Nanobody designs against a TIGR04140 family protein from Thermococci

A methionine projects from a helix of this TIGR04140 family protein, offering a hydrophobic side chain among polar and charged neighbors. Beside the helix runs a strand whose backbone is open to pairing.

Target sequence: MIKEILTAIPPNELMEILKKANVNLNALIEESEPFHGMPRWKVTLEGSEEEIEKFMEVLRLARAGG

Starting nanobody (VHH), 119 residues: DVQLVESGGGLVQAGGSLRLSCAASGFSLRDYILYWGRQAPGKGREWVSGILGDGSAEAYAKSVKGRFTISRDNAKNTLYLQMNNLKPEDTALYYCAREDDDDPYHLYWGQGTQVTVSS

Here is the predicted structure of the unmutated complex.
């Protein structure tokens, strides 16, 4: 399964989150066009639905500050 | 203790290719986030690419995406940057780097390898 997301979280933080989530998937992070002058990154996730959703939950918690 | 040594730079014509290597010692690449950066003459150092040490994540700056590929060989403890379709604006001193265990805002940098792209 492949899922694409856009995020303001920069690559170094995304990689820390991926490392801590310890999910079995592959991620490609590419710099995208700014939004309202803010940098954006496109993240392409490839893996099982279960592993992608596991990462998405960790990412949602990280965005909520905790 | 931690040491990063870049190699593979040189003079190449525009449109050409080079593969840079970064030999690591004092730590296992597998456990860390690794980066390539570069510094053109008279400019600040810029981020180019990053990779999670287990190979599961890669990141690219807009200026290099689709042309450069980061990779590593954990058996050789070596980070690579495959650079294709090189342009004169890619001329720079290229450095590899590792994240710091103790200070998340500090990187361990190598000494760099020079890449010069002629038109």
């Amino acid at each position: 399964m492949i899922k694409e997301i856009l995020t303001a979280i920069p690559p170094n933080e995304l990689m820390e989150i991926l490392k801590k989530a310890n999910v079995n998937l592959n991620a490609l992070i590419e710099e995208s066009e700014p939004f309202h002058g803010m940098p954006r990154w496109k993240v392409t996730l490839e893996g099982s639905e279960e592993e992608i959703e596991k990462f998405m939950e960790v990412l949602r918690l990280a965005r909520a500050g905790g | 203790d931690v040491q990063l040594v870049e190699s593979g730079g040189g003079l190449v014509q525009a449109g050409g290719s080079l593969r840079l290597s970064c030999a690591a010692s004092g730590f296992s690449l597998r456990d860390y986030i690794l980066y390539w950066g570069r510094q053109a003459p008279g400019k600040g150092r810029e981020w180019v690419s990053g990779i999670l040490g287990d190979g599961s994540a890669e990141a690219y700056a807009k200026s290099v995406k689709g042309r450069f590929t980061i990779s590593r060989d954990n058996a050789k403890n070596t980070l690579y940057l495959q650079m294709n379709n090189l342009k004169p604006e890619d001329t720079a001193l290229y450095y590899c780097a590792r994240e710091d265990d103790d200070d998340p805002y500090h990187l361990y940098w190598g000494q760099g390898t020079q890449v010069t792209v002629s038109s």

All structures here are computed, and each edit's effect is inferred from how a model rates the interface, with nothing measured. Numbering is sequential along each chain and follows no antibody scheme. Edits are always to the binder, and each trial is made from and compared with the reference, the best design so far.

At the start, the binder's Ser56, Glu58 and Tyr60, running from CDR2 into the framework, pair backbone to backbone with the target strand at Ala27, Ile29 and Glu31. The binder's Ile33 and Leu52 lie against the target's methionine, Met15, and its framework Trp47 covers the target's Pro11.

Trial 1 puts alanine in place of Ile33 in CDR1 and tryptophan in place of Leu52 in CDR2. Both old residues touch the target's Met15, the isoleucine also reaching its Glu16 and the leucine its Lys19. Computed binding goes down sharply. The variant has no reliable pose, so one can only infer that shrinking one side chain or enlarging the other spoils the fit around the methionine.

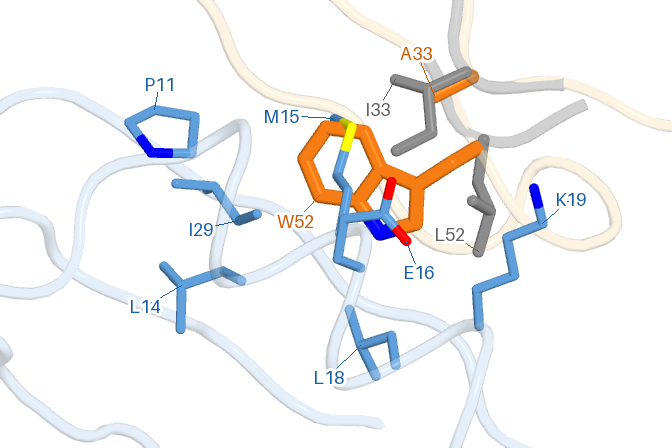
Tryptophan in place of Leu52 and alanine in place of Ile33, laid onto the reference pose, with old side chains gray, new ones orange, and the target's Pro11, Met15, Glu16 and Lys19 among the residues in blue. Dashes in these pictures mark polar contacts in a single prediction; the description keeps to bonds found in a majority of the models.

Trial 2 again has alanine in place of Ile33, now with glycine in place of Ser56, whose backbone bonds to the target's Ala27. The pair is predicted to be very harmful, and the model cannot place the binder with confidence. Alanine may leave the target's Met15 poorly covered, while glycine may loosen the pairing strand.

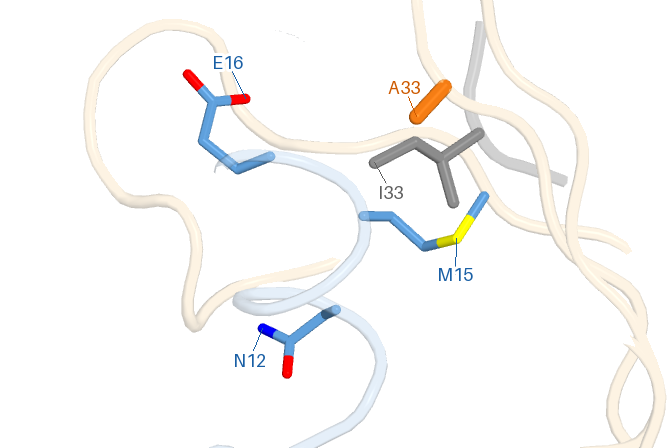
Alanine in place of Ile33, with the target's Asn12, Met15 and Glu16.

Trial 3 tries histidine in place of Ile33, against the target helix, and phenylalanine in place of Ala59, which sits on the target's Pro11 and Ile29. These edits are expected to reduce affinity greatly. No dependable pose emerges. Every variant lacking Ile33 fares badly, suggesting that its branched hydrocarbon suits the helix, although phenylalanine could also overfill the space at position 59.

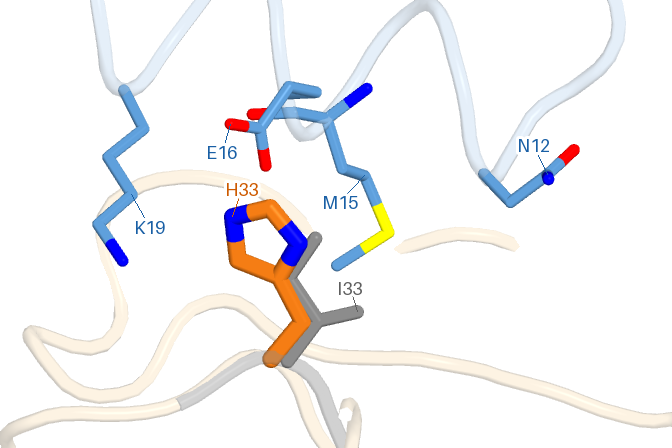
Histidine in place of Ile33, with the target's Asn12, Met15, Glu16 and Lys19.

Trial 4 puts threonine in place of Ser56, on the pairing strand, and tyrosine in place of Glu99 in CDR3. The glutamate forms a salt bridge with the target's Lys19 but also lies near its negative Glu16. Predicted binding is improved, and both edits enter the reference. Thr56 keeps the backbone bond to the target's Ala27, and Tyr99 rests against the target's Asn12. Ring packing and relief from repulsion may outweigh the lost salt bridge, and threonine's preference for strands may contribute.

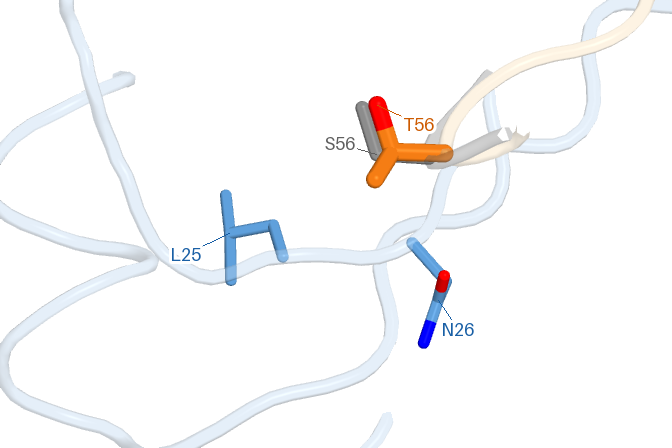
Threonine in place of Ser56, with the target's Leu25 and Asn26.

Trial 5 has leucine in place of Glu58, whose backbone pairs with the target's Ala27 and Ile29, and glutamate in place of Tyr99, the neighbor of the target's Asn12. This is predicted to impair binding. Leu58 preserves the pairing, Glu99 regains both its salt bridge and its like-charge neighbor, and the binder's Ala59 leaves the target's Pro11. The reversal at position 99 is a plausible cause, though it is not isolated.

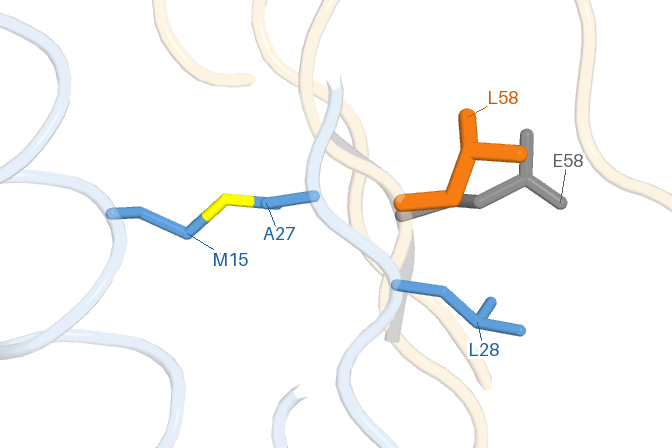
Leucine in place of Glu58, with the target's Met15, Ala27 and Leu28.

Trial 6 edits CDR2, with isoleucine in place of Gly50 and tyrosine in place of Gly55. The glycines only graze the target, at Met15 and Asn26 respectively. Predicted binding is greatly reduced. Ile50 presses on the target's Pro11 and Met15, while Tyr55 finds no lasting partner. The binder's Lys65 loses its bond to the backbone of the target's Glu31 and nears the target's like-charged Lys42. Added bulk may disturb how the binder seats.

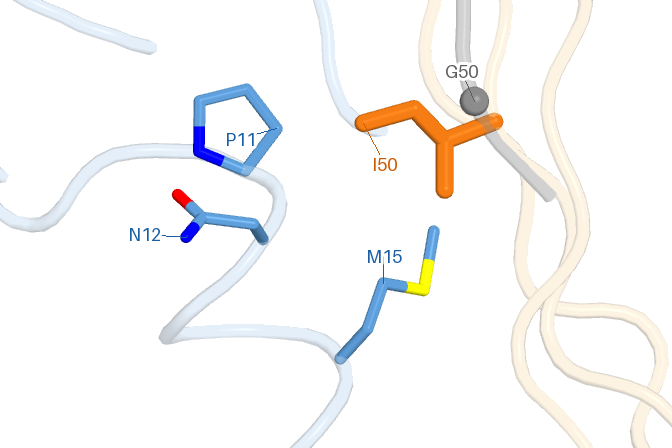
Isoleucine in place of Gly50, with the target's Pro11, Asn12 and Met15.

Trial 7 combines glutamine in place of Tyr35, a CDR1 residue that brushes the target's Asn12, with leucine in place of Glu58 on the pairing strand. Computed binding goes up, and both edits are carried forward. Leu58 holds the same backbone bonds, Gln35 has no consistent contact, and the binder's Asp101 gains a salt bridge to the target's Lys19. A slimmer residue at position 35 may let CDR3 settle differently. Since Leu58 appears in both a loss and a gain, its own effect is unclear.

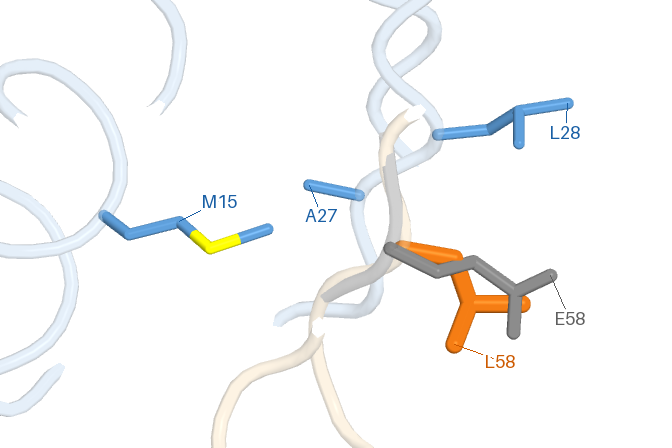
Leucine in place of Glu58, beside the target's Met15, Ala27 and Leu28.

Trial 8 puts valine in place of Leu52, which touches the target's Met15 and Lys19, and glutamine in place of Tyr105, a CDR3 residue without a regular target partner. The edits are predicted to be harmful. Val52 touches the same residues as leucine, and Gln105 stays unengaged. The binder's Ala57 comes off the target's Met15, and its Ala59 moves from the target's Pro11 to that methionine, which may reflect a poorer CDR2 fit.

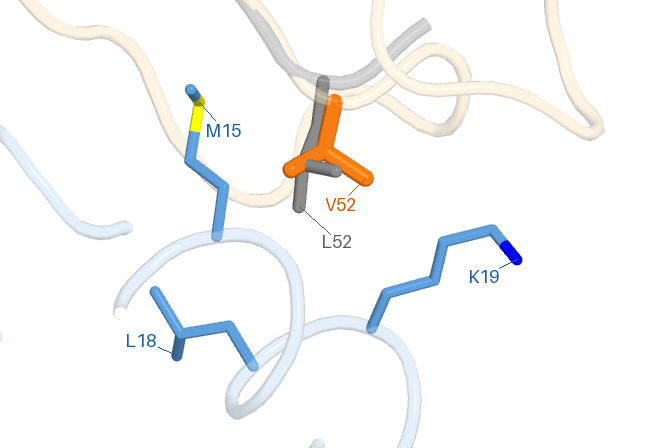
Valine in place of Leu52, with the target's Met15, Leu18 and Lys19.

Trial 9 has valine in place of Ala57, which lies against the target's Met15, and tyrosine in place of Asp102, which makes no sustained contact. Computed binding falls a long way, and the binder's placement becomes uncertain. Valine may be too large beside the methionine, but an effect on CDR3 shape is also possible.

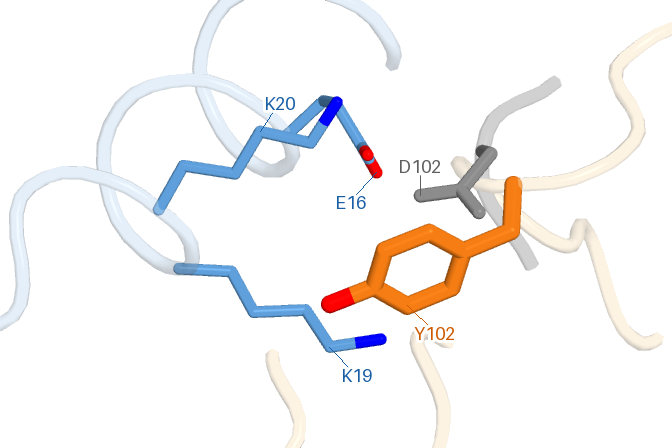
Tyrosine in place of Asp102, laid onto the reference pose, with the target's Glu16, Lys19 and Lys20.

Trial 10 puts asparagine in place of Leu52, beside the target's Met15 and Lys19, and glycine in place of His106, which has no stable hold on the target. The pair is expected to enhance affinity and joins the reference. Asn52 still touches the methionine, and Gly106 makes no lasting contact. The binder's Asp31 and Asp101 both lose their bonds to the target's Lys19, and Asp101 approaches the target's like-charged Glu16. These contacts do not explain the gain.

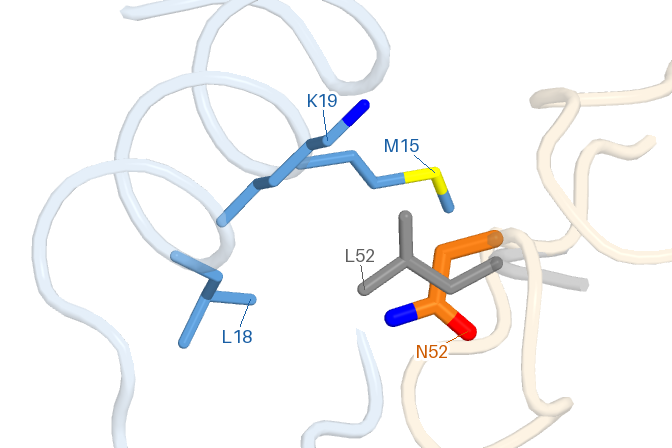
Asparagine in place of Leu52, with the target's Met15, Leu18 and Lys19.

Trial 11 tries leucine in place of Gln35, which in the current reference hydrogen-bonds to the target's Asn12, and glutamate in place of Thr56, the backbone partner of the target's Ala27. This is predicted to impair binding severely, and no trustworthy pose remains. Leucine cannot supply the amide's hydrogen bond, and glutamate may support the strand less well than threonine.

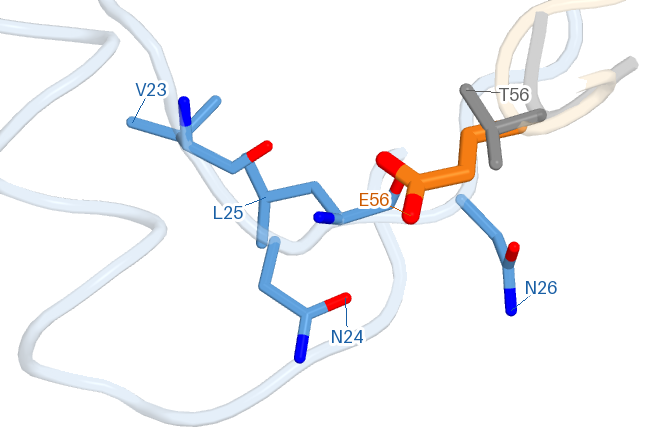
Glutamate in place of Thr56, with the target's Val23, Asn24, Leu25 and Asn26.

Trial 12 has leucine in place of Gly50, in light contact with the target's Met15, and histidine in place of Leu58 on the pairing strand. Predicted binding is much reduced. Leu50 meets the target's Pro11, Asn12 and Met15, and His58 adds contact with the target's Leu28 while keeping the pairing. However, the binder's Gln35 loses its bond to that asparagine, so the extra contacts may amount to crowding.

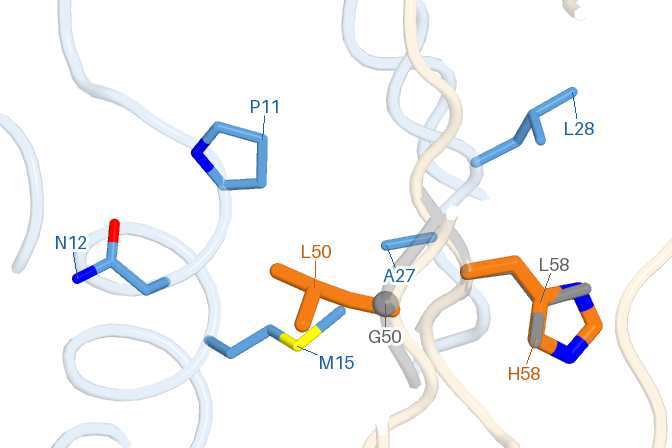
Histidine in place of Leu58 and leucine in place of Gly50, with the target's Pro11, Asn12, Met15, Ala27 and Leu28.

Trial 13 pairs leucine in place of Gln35, the partner of the target's Asn12, with methionine in place of Ile51, which just reaches the target's Met15. Together they are predicted to be strongly harmful. Met51 is as marginal a contact as isoleucine, while Leu35 no longer engages the target. The missing hydrogen bond is the likeliest reason, though methionine could also alter the binder's internal packing.

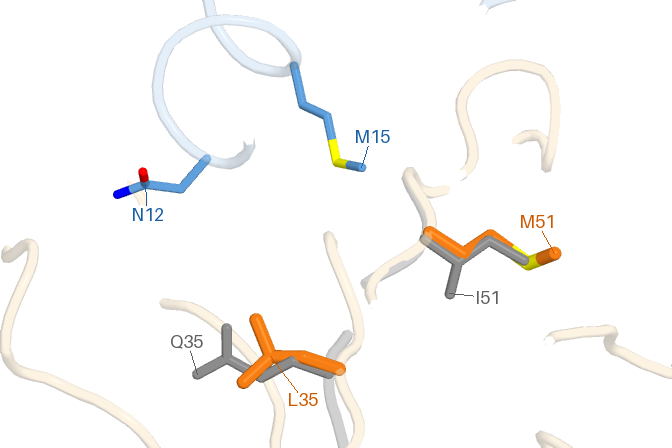
Leucine in place of Gln35 and methionine in place of Ile51, with the target's Asn12 and Met15.

Trial 14 puts aspartate in place of Asn52, which rests on the target's Met15, and histidine in place of Leu58, paired with the target strand. Computed binding goes down steeply, with no convincing pose. Aspartate resembles asparagine in shape, so its charge may be unwelcome beside the methionine, but histidine may share the responsibility.

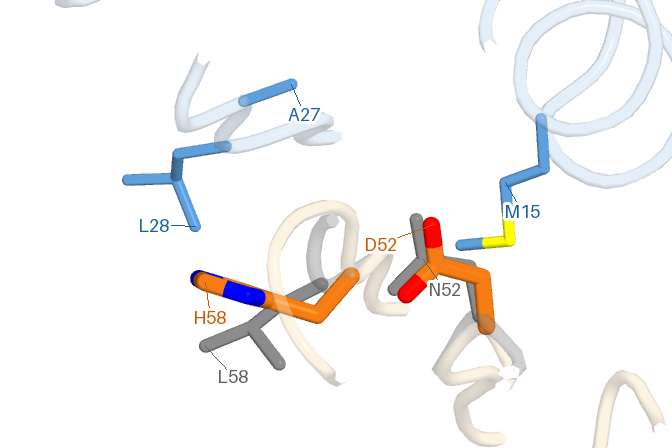
Histidine in place of Leu58 and aspartate in place of Asn52, laid onto the reference pose, with the target's Met15, Ala27 and Leu28.

Trial 15 has phenylalanine in place of Leu58 on the pairing strand and serine in place of Tyr99, whose side chain meets the target's Asn12. The edits are expected to reduce affinity by a wide margin. Phe58 retains the backbone bonds, Ser99 has no persistent contact, and the binder's Ile33 now touches that asparagine. Serine is probably too short to stand in for tyrosine.

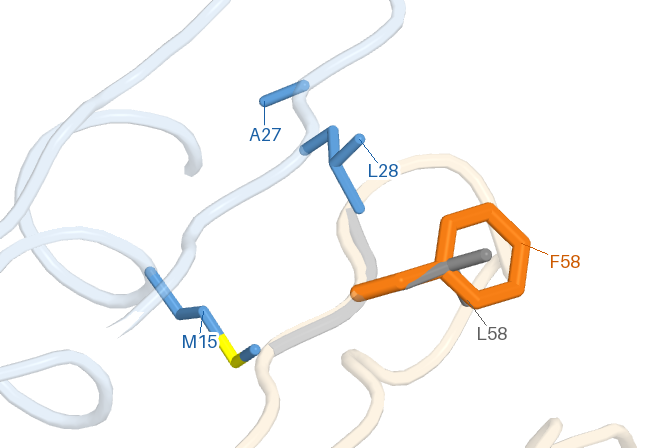
Phenylalanine in place of Leu58, with the target's Met15, Ala27 and Leu28.

Trial 16 tries serine in place of Gly50, which skims the target's Met15, and tryptophan in place of Tyr99, next to the target's Asn12. Predicted binding is sharply reduced. The pose shifts, with Ser50 unengaged and the binder's Asp101 away from the target's Glu16. Trp99 bonds to the backbone of the target's Leu6 and lies against its Leu6, Phe35 and Arg40. The larger ring may not fit where tyrosine does, or position 50 may lack room even for serine.

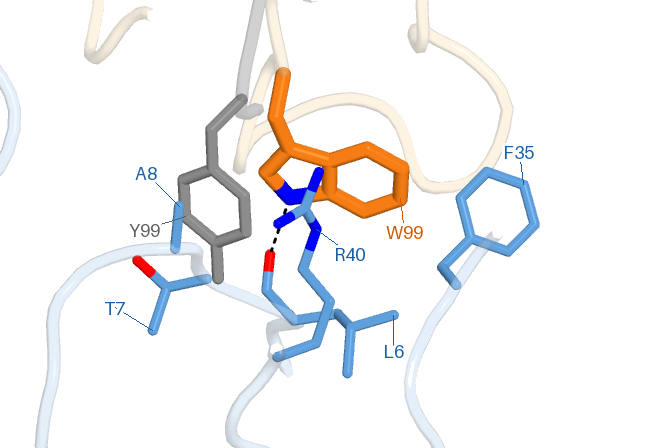
Tryptophan in place of Tyr99, with the old binder laid onto the new pose, beside the target's Leu6, Thr7, Ala8, Phe35 and Arg40.

Trial 17 puts isoleucine in place of Thr56 and asparagine in place of Tyr99, which contact the target's Ala27 and Asn12 respectively. This is predicted to impair binding greatly. Ile56 keeps the backbone bond and adds contact with the target's Leu25. Asn99 only grazes the target's Glu16, from which the binder's Asp101 withdraws. Losing tyrosine's packing may outweigh both the added contact and the eased repulsion.

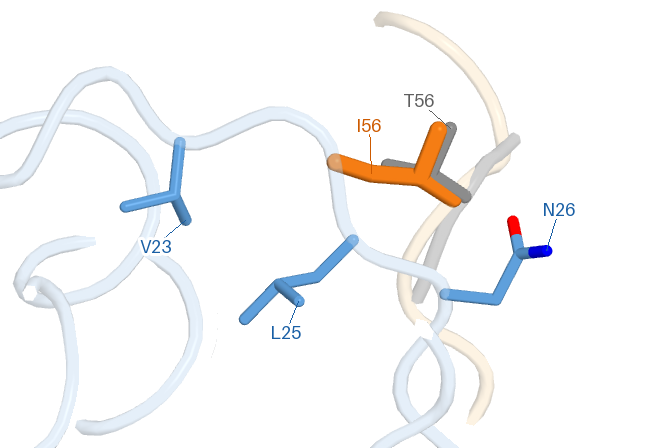
Isoleucine in place of Thr56, with the target's Val23, Leu25 and Asn26.

The best design overall comes from trial 10, and its predicted binding is greatly improved over the start. It carries Gln35, Asn52, Thr56, Leu58, Tyr99 and Gly106.

Final sequence: DVQLVESGGGLVQAGGSLRLSCAASGFSLRDYILQWGRQAPGKGREWVSGINGDGTALAYAKSVKGRFTISRDNAKNTLYLQMNNLKPEDTALYYCARYDDDDPYGLYWGQGTQVTVSS

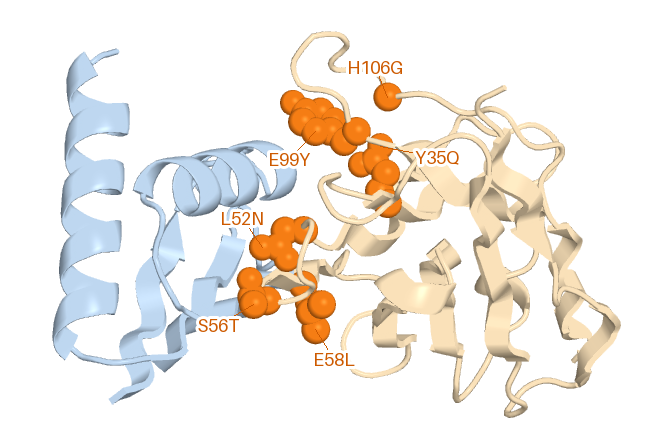
The whole final complex, with the target pale blue, the binder pale orange and the side chains that differ from the start as orange spheres.

The predictions favor a binder that pairs with the target strand while covering the neighboring helix. Binder positions 56, 58 and 60 supply backbone bonds to the target's Ala27, Ile29 and Glu31, with threonine, leucine and tyrosine in the best design. The framework adds Trp47 against the target's Pro11 and Trp41, and Lys62 and Lys65 along its acidic Glu30, Glu31 and Glu33, though no trial tests the framework.

Around the target's Met15, the favored binder has branched Ile33, neutral Asn52 and small Gly50 and Ala57, with Ala59 nearby. At the target's Asn12, it offers a hydrogen-bonding amide from Gln35 and an aromatic ring from Tyr99.

Because edits come in pairs, these individual preferences remain inferences. The predictions argue against replacing Ile33 or Tyr99, enlarging positions 50, 57 or 59, and placing leucine at 35, an acid at 52 or 56, or a ring at 58. They also caution against adding contacts for their own sake, or prizing a salt bridge to the target's Lys19, which the best design does without.